Q: The target is a DUF3617 domain-containing protein from Comamonas: MKTIPGGQWELTSRVDHAEKATPPQLGCLSAEGLARGLQELVTTVQSEQRCTIQLTSNTDALGVLELRCPKDGRELVPAVMEFRRPAPDRLEVRSQLQFGPRSMHLAQDYQWKGACPQ

The starting design is a 63-residue minibinder: QKKKFNIESIFRQLEQLVEQAKEVYKKATHHHHTGDDEYDDFKKSLRQFRRFFLRFFLYFMRD

Predicted complex (target, then binder):
């Protein structure tokens, strides 16, 4: 997964069937994002959350994680996360959470906005 | 000081979107399963997913 540049980023989120996305939130990244890569994230989460995680794709433009994590200390709940780079100044994160016969889809869109304010 | 993403605010906003979508999830539940609390399971799943997003934000937004 390709790193993302530092600077000011704008995040917009949405959930299935909601009428509107969230209002944009701005945040500053003082160094490159994803500098440790998706594999480091997998290793950390597995050790801390007692999840099984498979990194099923890890190209420059696409990272895919398949997760199984404890729900309430019993059955593992499946989830999928996709990290996409549609452009050098964009990151799209798509998450699918499974619960019972239903799933929920989360969408997070990151847009680079320039240098951080000083 | 430079402003960082507020992870708590992000997840509060996501929970508000879930509340807005509630009627769709409630309607689907009532049509298919009496007594199935899919909406409550959905909220629980989102809260568990918050823990993963905290780690993601620490690695992604680390400064």
């Amino acid at each position: 997964m390709k790193t993302i540049p530092g600077g000011q980023w704008e995040l917009t989120s949405r959930v299935d069937h909601a009428e509107k996305a969230t209002p944009p939130q701005l945040g500053c990244l003082s160094a490159e994002g994803l500098a440790r890569g998706l594999q480091e994230l997998v290793t950390t989460v597995q050790s801390e959350q007692r999840c099984t995680i498979q990194l099923t794709s890890n190209t420059d433009a696409l990272g895919v994680l398949e997760l199984r994590c404890p729900k309430d200390g019993r059955e593992l709940v499946p989830a999928v996360m996709e990290f996409r780079r549609p452009a050098p100044d964009r990151l799209e994160v798509r998450s699918q959470l499974q619960f019972g016969p239903r799933s929920m889809h989360l969408a997070q869109d990151y847009q680079w906005k320039g240098a951080c304010p000083q | 000081q430079k402003k960082k993403f507020n992870i708590e605010s992000i997840f509060r906003q996501l929970e508000q979107l879930v509340e807005q979508a509630k009627e769709v999830y409630k309607k689907a539940t009532h049509h298919h399963h009496t007594g199935d609390d899919e909406y409550d399971d959905f909220k629980k799943s989102l809260r568990q997913f918050r823990r993963f997003f905290l780690r993601f934000f620490l690695y992604f937004m680390r400064d």

Where does it sit?

A: Its two helices lie against the target's strands, including Leu11, Met81, Phe83 and Leu106, and a target helix bearing Leu41 and Val45. All structures and effects on binding here are computed rather than measured.

Q: Assume the binder takes Phe52→Ser/Phe56→Arg. Is binding predicted to drop?

A: Yes, it is predicted to drop, and the mutant has no reliable placement. Phe52 originally rests on the target's Val45 and Leu67, and Phe56 on its Leu41 and Phe83. A small polar group and a charge probably suit these oily surfaces poorly.

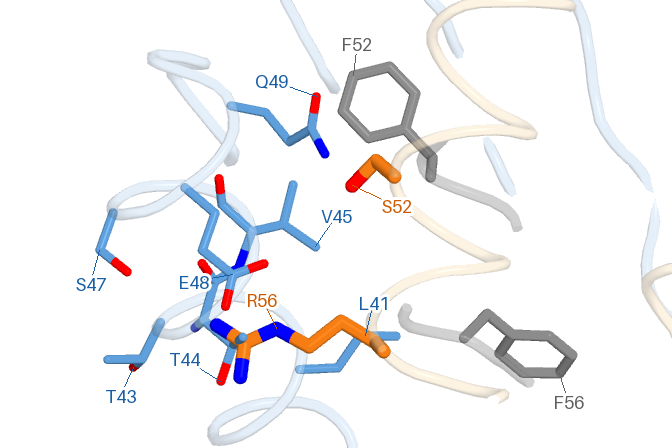
Phe52→Ser/Phe56→Arg on the earlier pose near target Leu41 and Val45, with old side chains gray, new ones orange and target residues blue. These views use one predicted model apiece and draw its polar contacts as dashes; the text goes by what most predictions agree on, which may be fewer bonds.

Q: How does Val24→Ala/Asp41→Tyr/Phe53→Arg compare with the running best?

A: It falls short in the prediction, again with an uncertain pose. The original residues touch the target's His17, form a salt bridge with its Lys71, and cover its Met81 and Gln108, respectively. Arginine beside methionine may be costly, but the three effects cannot be separated.

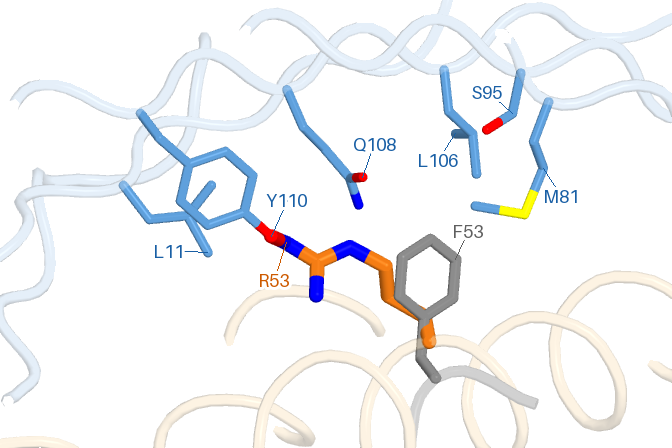
Phe53→Arg near target Met81 and Gln108.

Q: Is the binder improved by Asp36→Glu?

A: It appears not; predicted binding is about the same. Neither acidic side chain keeps a steady contact with the target, so the extra length probably matters little.

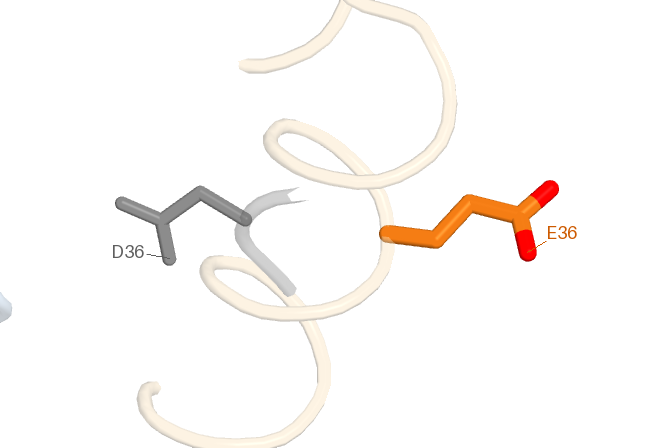
Asp36→Glu, with no target residue close enough to draw.

Q: Does Asn6→Glu improve or worsen binding?

A: It greatly improves predicted binding and becomes the running best. Asn6 has a backbone hydrogen bond to the target's Gln25, while Glu6 only grazes target residues Leu26 to Cys28. The pose shifts: binder Lys3 and Phe5 lose contacts, binder Ile10 reaches target Gly27, and binder Gln13 hydrogen-bonds to the backbone of target Leu11. The benefit may come from this reseating, since glutamate's own contacts explain little.

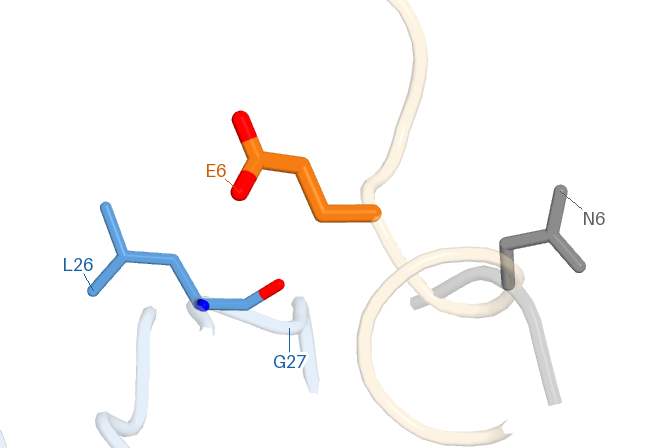
Asn6→Glu near target Leu26 and Gly27.

Q: How would you rate Val24→Pro/Glu38→Pro/Phe42→Leu?

A: Very harmful, by prediction. Residue 24 trades the target's Val15, Ala18 and Met104 for its His17, and residue 38 loses a salt bridge to its Arg102. Leu42 still meets target Phe99 and Met104. The pose shifts, undoing the contacts just gained, plausibly because proline lacks the backbone hydrogen a helix needs.

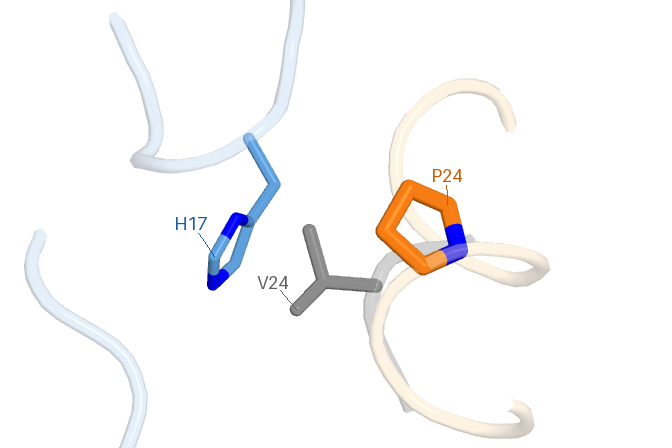
Val24→Pro near target His17.

Q: Does Tyr59→Phe weaken the hold on the target?

A: No, the modelled hold is essentially unaffected. Tyrosine lies against the target's Thr44; phenylalanine meets its Arg36, Glu40 and Leu41, with a backbone hydrogen bond to Arg36. The hydroxyl seems dispensable.

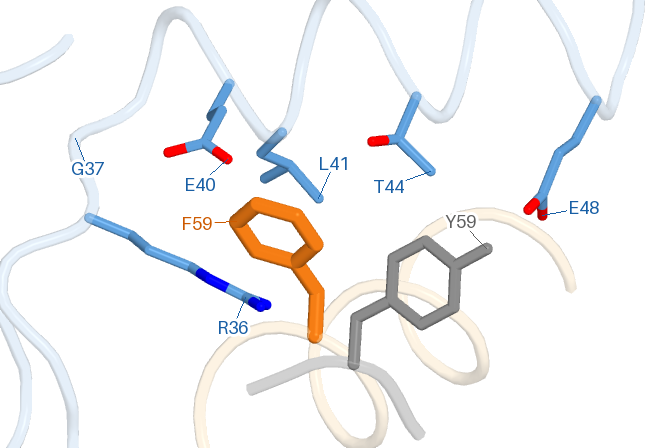
Tyr59→Phe near target Arg36, Glu40, Leu41 and Thr44.

Q: With Lys2→Arg/Phe53→Leu, is binding predicted to drop?

A: Yes, it is predicted to drop sharply. Residue 2 has little contact either way. Phe53 packs among the target's Met81, Phe83, Val93 and Gln108, whereas leucine just brushes Met81 and Gln108. With the earlier arginine, this suggests the position needs a broad nonpolar ring, though neither change occurs alone.

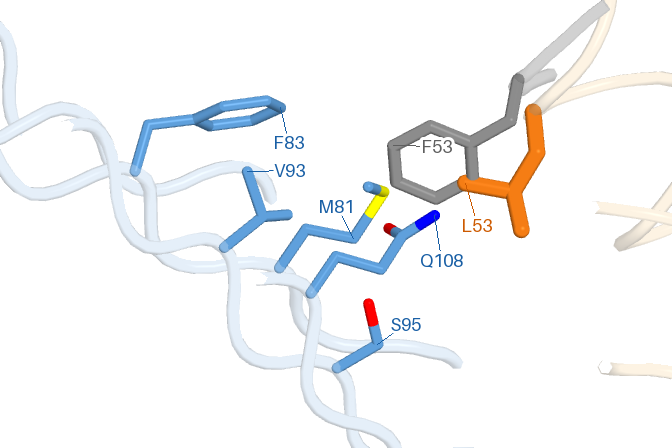
Phe53→Leu near target Met81, Phe83, Val93 and Gln108.

Q: How does Asp41→Glu/Ser45→Pro/Gln48→Val compare with the running best?

A: Its predicted affinity falls far short. Residue 41 switches its salt bridge from the target's Arg74 to Lys71. Ser45 and Gln48 give up hydrogen bonds to the target backbone at Gln98 and Cys69, leaving only packing. Proline may also distort the second helix, and valine is a poor helix former.

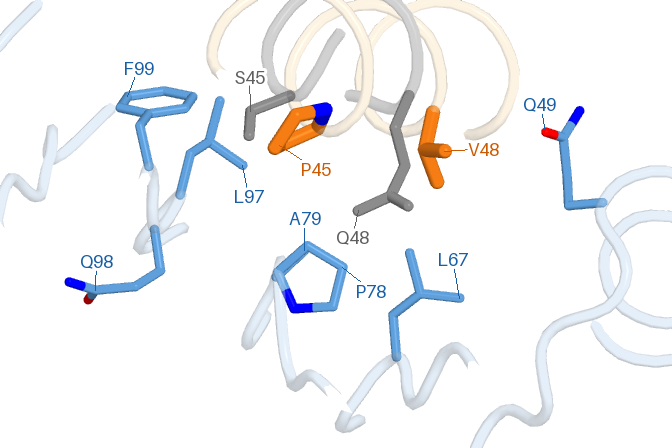
Gln48→Val/Ser45→Pro near target Gln49, Leu67, Pro78 and Gln98.

Q: Is the binder improved by Phe5→Leu/Arg51→Tyr?

A: It appears not; the prediction hardly moves. In the current pose, neither residue at position 5 steadily touches the target. Tyr51 keeps arginine's packing against target Gln49 and hydrogen-bonds to target Glu48 instead of Gln49, apparently an even trade.

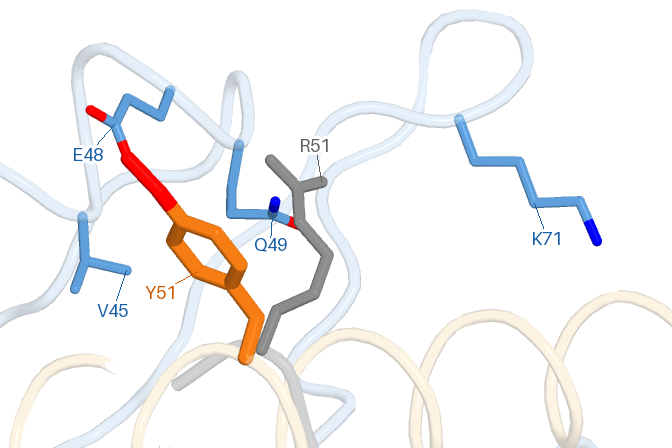
Arg51→Tyr near target Glu48 and Gln49.

Q: Does Phe49→Gln/Arg62→Glu improve or worsen binding?

A: It worsens predicted binding considerably. Phe49 covers the target's Ser95, Leu97 and Leu106; glutamine hydrogen-bonds to Ser95 and reaches Met81 but leaves Leu106. Glu62 removes a positive charge near target Arg36 without forming a steady contact. The lost ring is the likelier cause, as one hydrogen bond seldom repays lost hydrophobic burial.

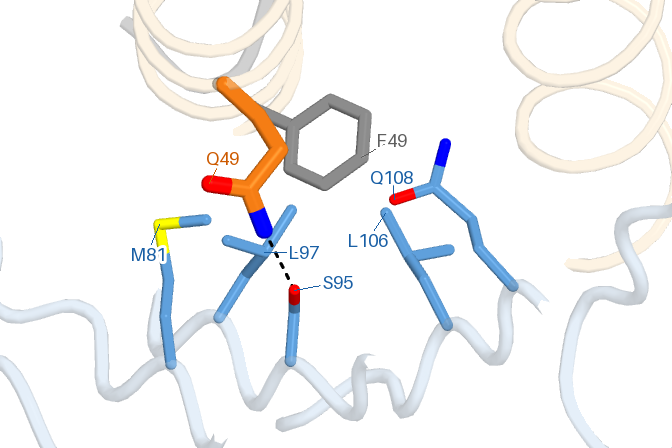
Phe49→Gln near target Ser95, Leu97 and Leu106.

Q: What is your rating of Glu6→Gln/Phe42→Tyr/Phe56→Tyr?

A: Severely harmful in the prediction, with no dependable pose. Glu6 is only lightly engaged, but Phe42 sits on the target's Phe99 and Met104, and Phe56 among its Leu34, Leu41 and Phe83. The added hydroxyls may lack partners there, although the change at position 6 could contribute.

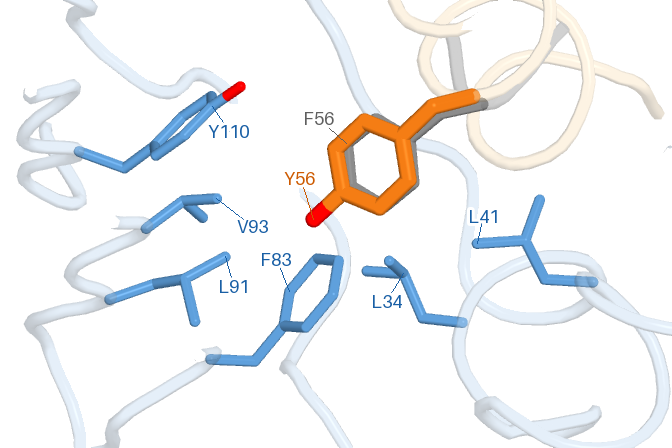
Phe56→Tyr near target Leu34, Leu41 and Phe83.

Q: Does Phe52→Val reduce the hold?

A: Yes, the computed hold is much reduced. Phenylalanine spans the target's Val45, Leu65, Leu67, Met81 and Phe83, while valine reaches only Leu67. Contacts in the binder's first helix slip too. This lone change suggests the pocket needs bulk, which serine also lacks.

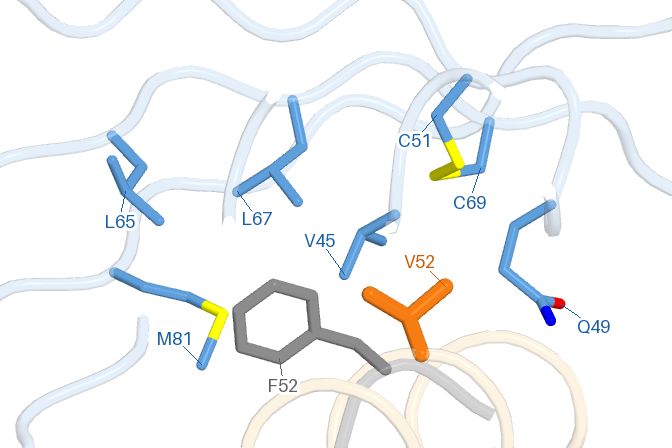
Phe52→Val near target Val45, Leu65, Leu67 and Met81.

Q: Assume Ser9→Gly/Ile10→Phe/Lys44→Ile. Is binding predicted to drop?

A: No, it is predicted to rise, making this the running best. Phe10 keeps isoleucine's contacts with the target's Leu11 and Gly27 and adds its Trp9 and Tyr110. Residue 9 remains marginal, and residue 44 gives up a salt bridge to target Asp72. The new aromatic packing is a plausible explanation, but it is not isolated.

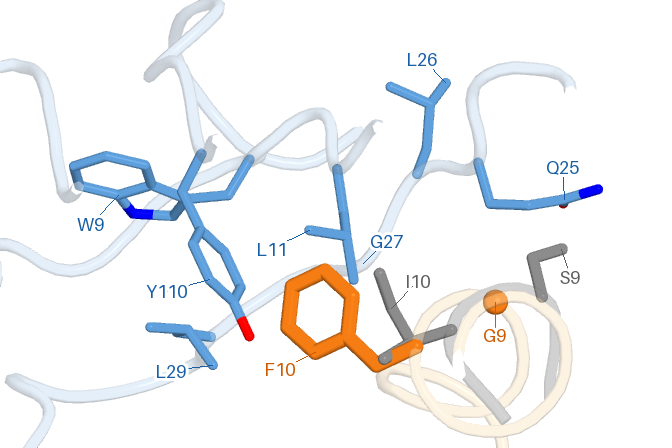
Ile10→Phe/Ser9→Gly near target Trp9, Leu11, Gly27 and Tyr110.

Q: How does Glu6→His/Gln16→Arg compare with the running best?

A: The predictions match closely. By now Glu6 forms a backbone-to-backbone hydrogen bond with the target's Cys28, and histidine keeps it, suggesting that negative charge is unnecessary there. Arg16 only skims target Thr22, against which glutamine packs.

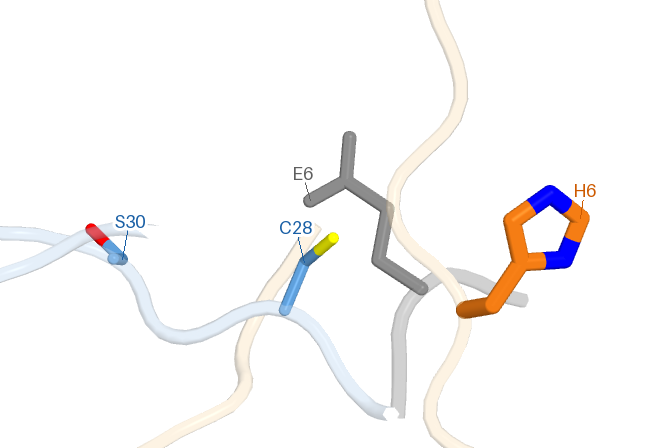
Glu6→His near target Cys28 and Ser30.

Q: Is the binder improved by Ser45→Ala/Phe60→Leu?

A: It appears so: predicted binding rises, and both changes carry forward. Ala45 loses serine's hydrogen bonds to the target backbone at Pro78 and Gln98. Residue 60 moves from the target's Ile4 and Leu29 to its Leu34, and binder Ala21 gains target Met104. These contacts do not clearly explain the gain; alanine's preference for helices, the opposite of proline's, might help.

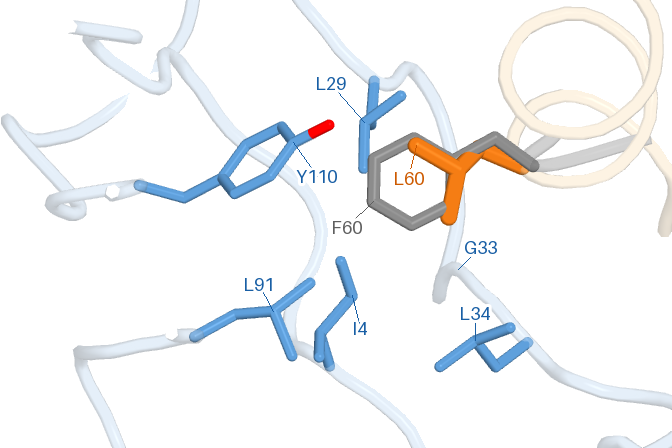
Phe60→Leu near target Ile4, Leu29 and Leu34.

Q: Does Gln16→Glu/Leu17→Met improve or worsen binding?

A: Neither; it is predicted to be neutral. Glu16 still rests on the target's Thr22. Met17 keeps its Ser13 and Gln108 and exchanges its Arg14 and Leu106 for Val15, so a similarly sized hydrophobic side chain seems acceptable.

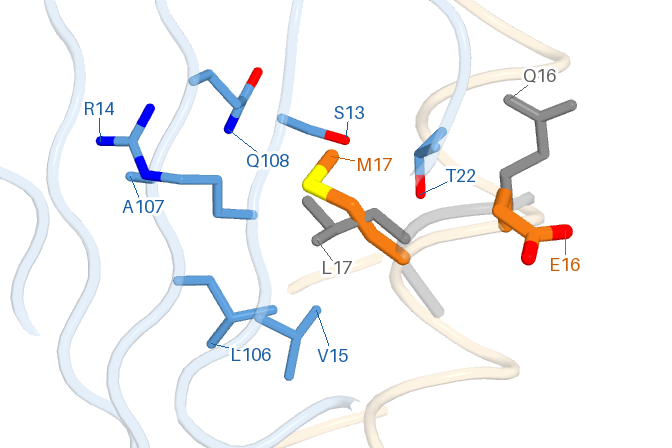
Leu17→Met/Gln16→Glu near target Ser13, Val15, Thr22 and Gln108.

Q: Which design comes out best overall?

A: The one carrying Asn6→Glu/Ser9→Gly/Ile10→Phe/Lys44→Ile/Ser45→Ala/Phe60→Leu. It is predicted to bind far better than the start, with a confidently modelled interface.

Its sequence is: QKKKFEIEGFFRQLEQLVEQAKEVYKKATHHHHTGDDEYDDFKIALRQFRRFFLRFFLYLMRD

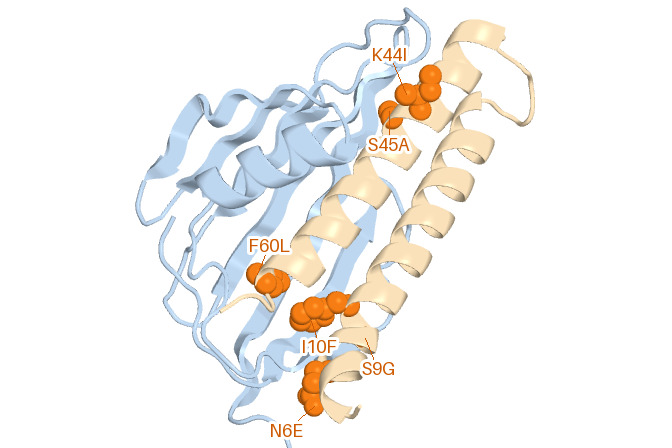
The whole final complex, with the target pale blue, the binder pale orange and side chains that differ from the start as orange spheres.

Q: What does this target want from a binder?

A: The predictions favor a row of phenylalanines on the binder's second helix, at 42, 49, 52, 53 and 56, covering the target's hydrophobic surface from Phe99 across Met81 and Phe83 to Leu41. The evidence is clearest for Phe52, since the others change only in combination. On the first helix, they favor Phe10 against target Trp9 and Tyr110, leucine or methionine at 17, and glutamate or histidine at 6, with its backbone paired to target Cys28.

Around that core, the best design has Ala45 and Leu60, salt bridges from Glu38 and Asp41 to the target's Arg102 and Arg74, and hydrogen bonds from Gln13 and Gln48 to the target backbone. Binder positions 5, 16, 36, 51 and 59 tolerate the changes tried. The predictions argue against prolines within the helices, and against shrinking the core rings or putting polar or charged groups in their place.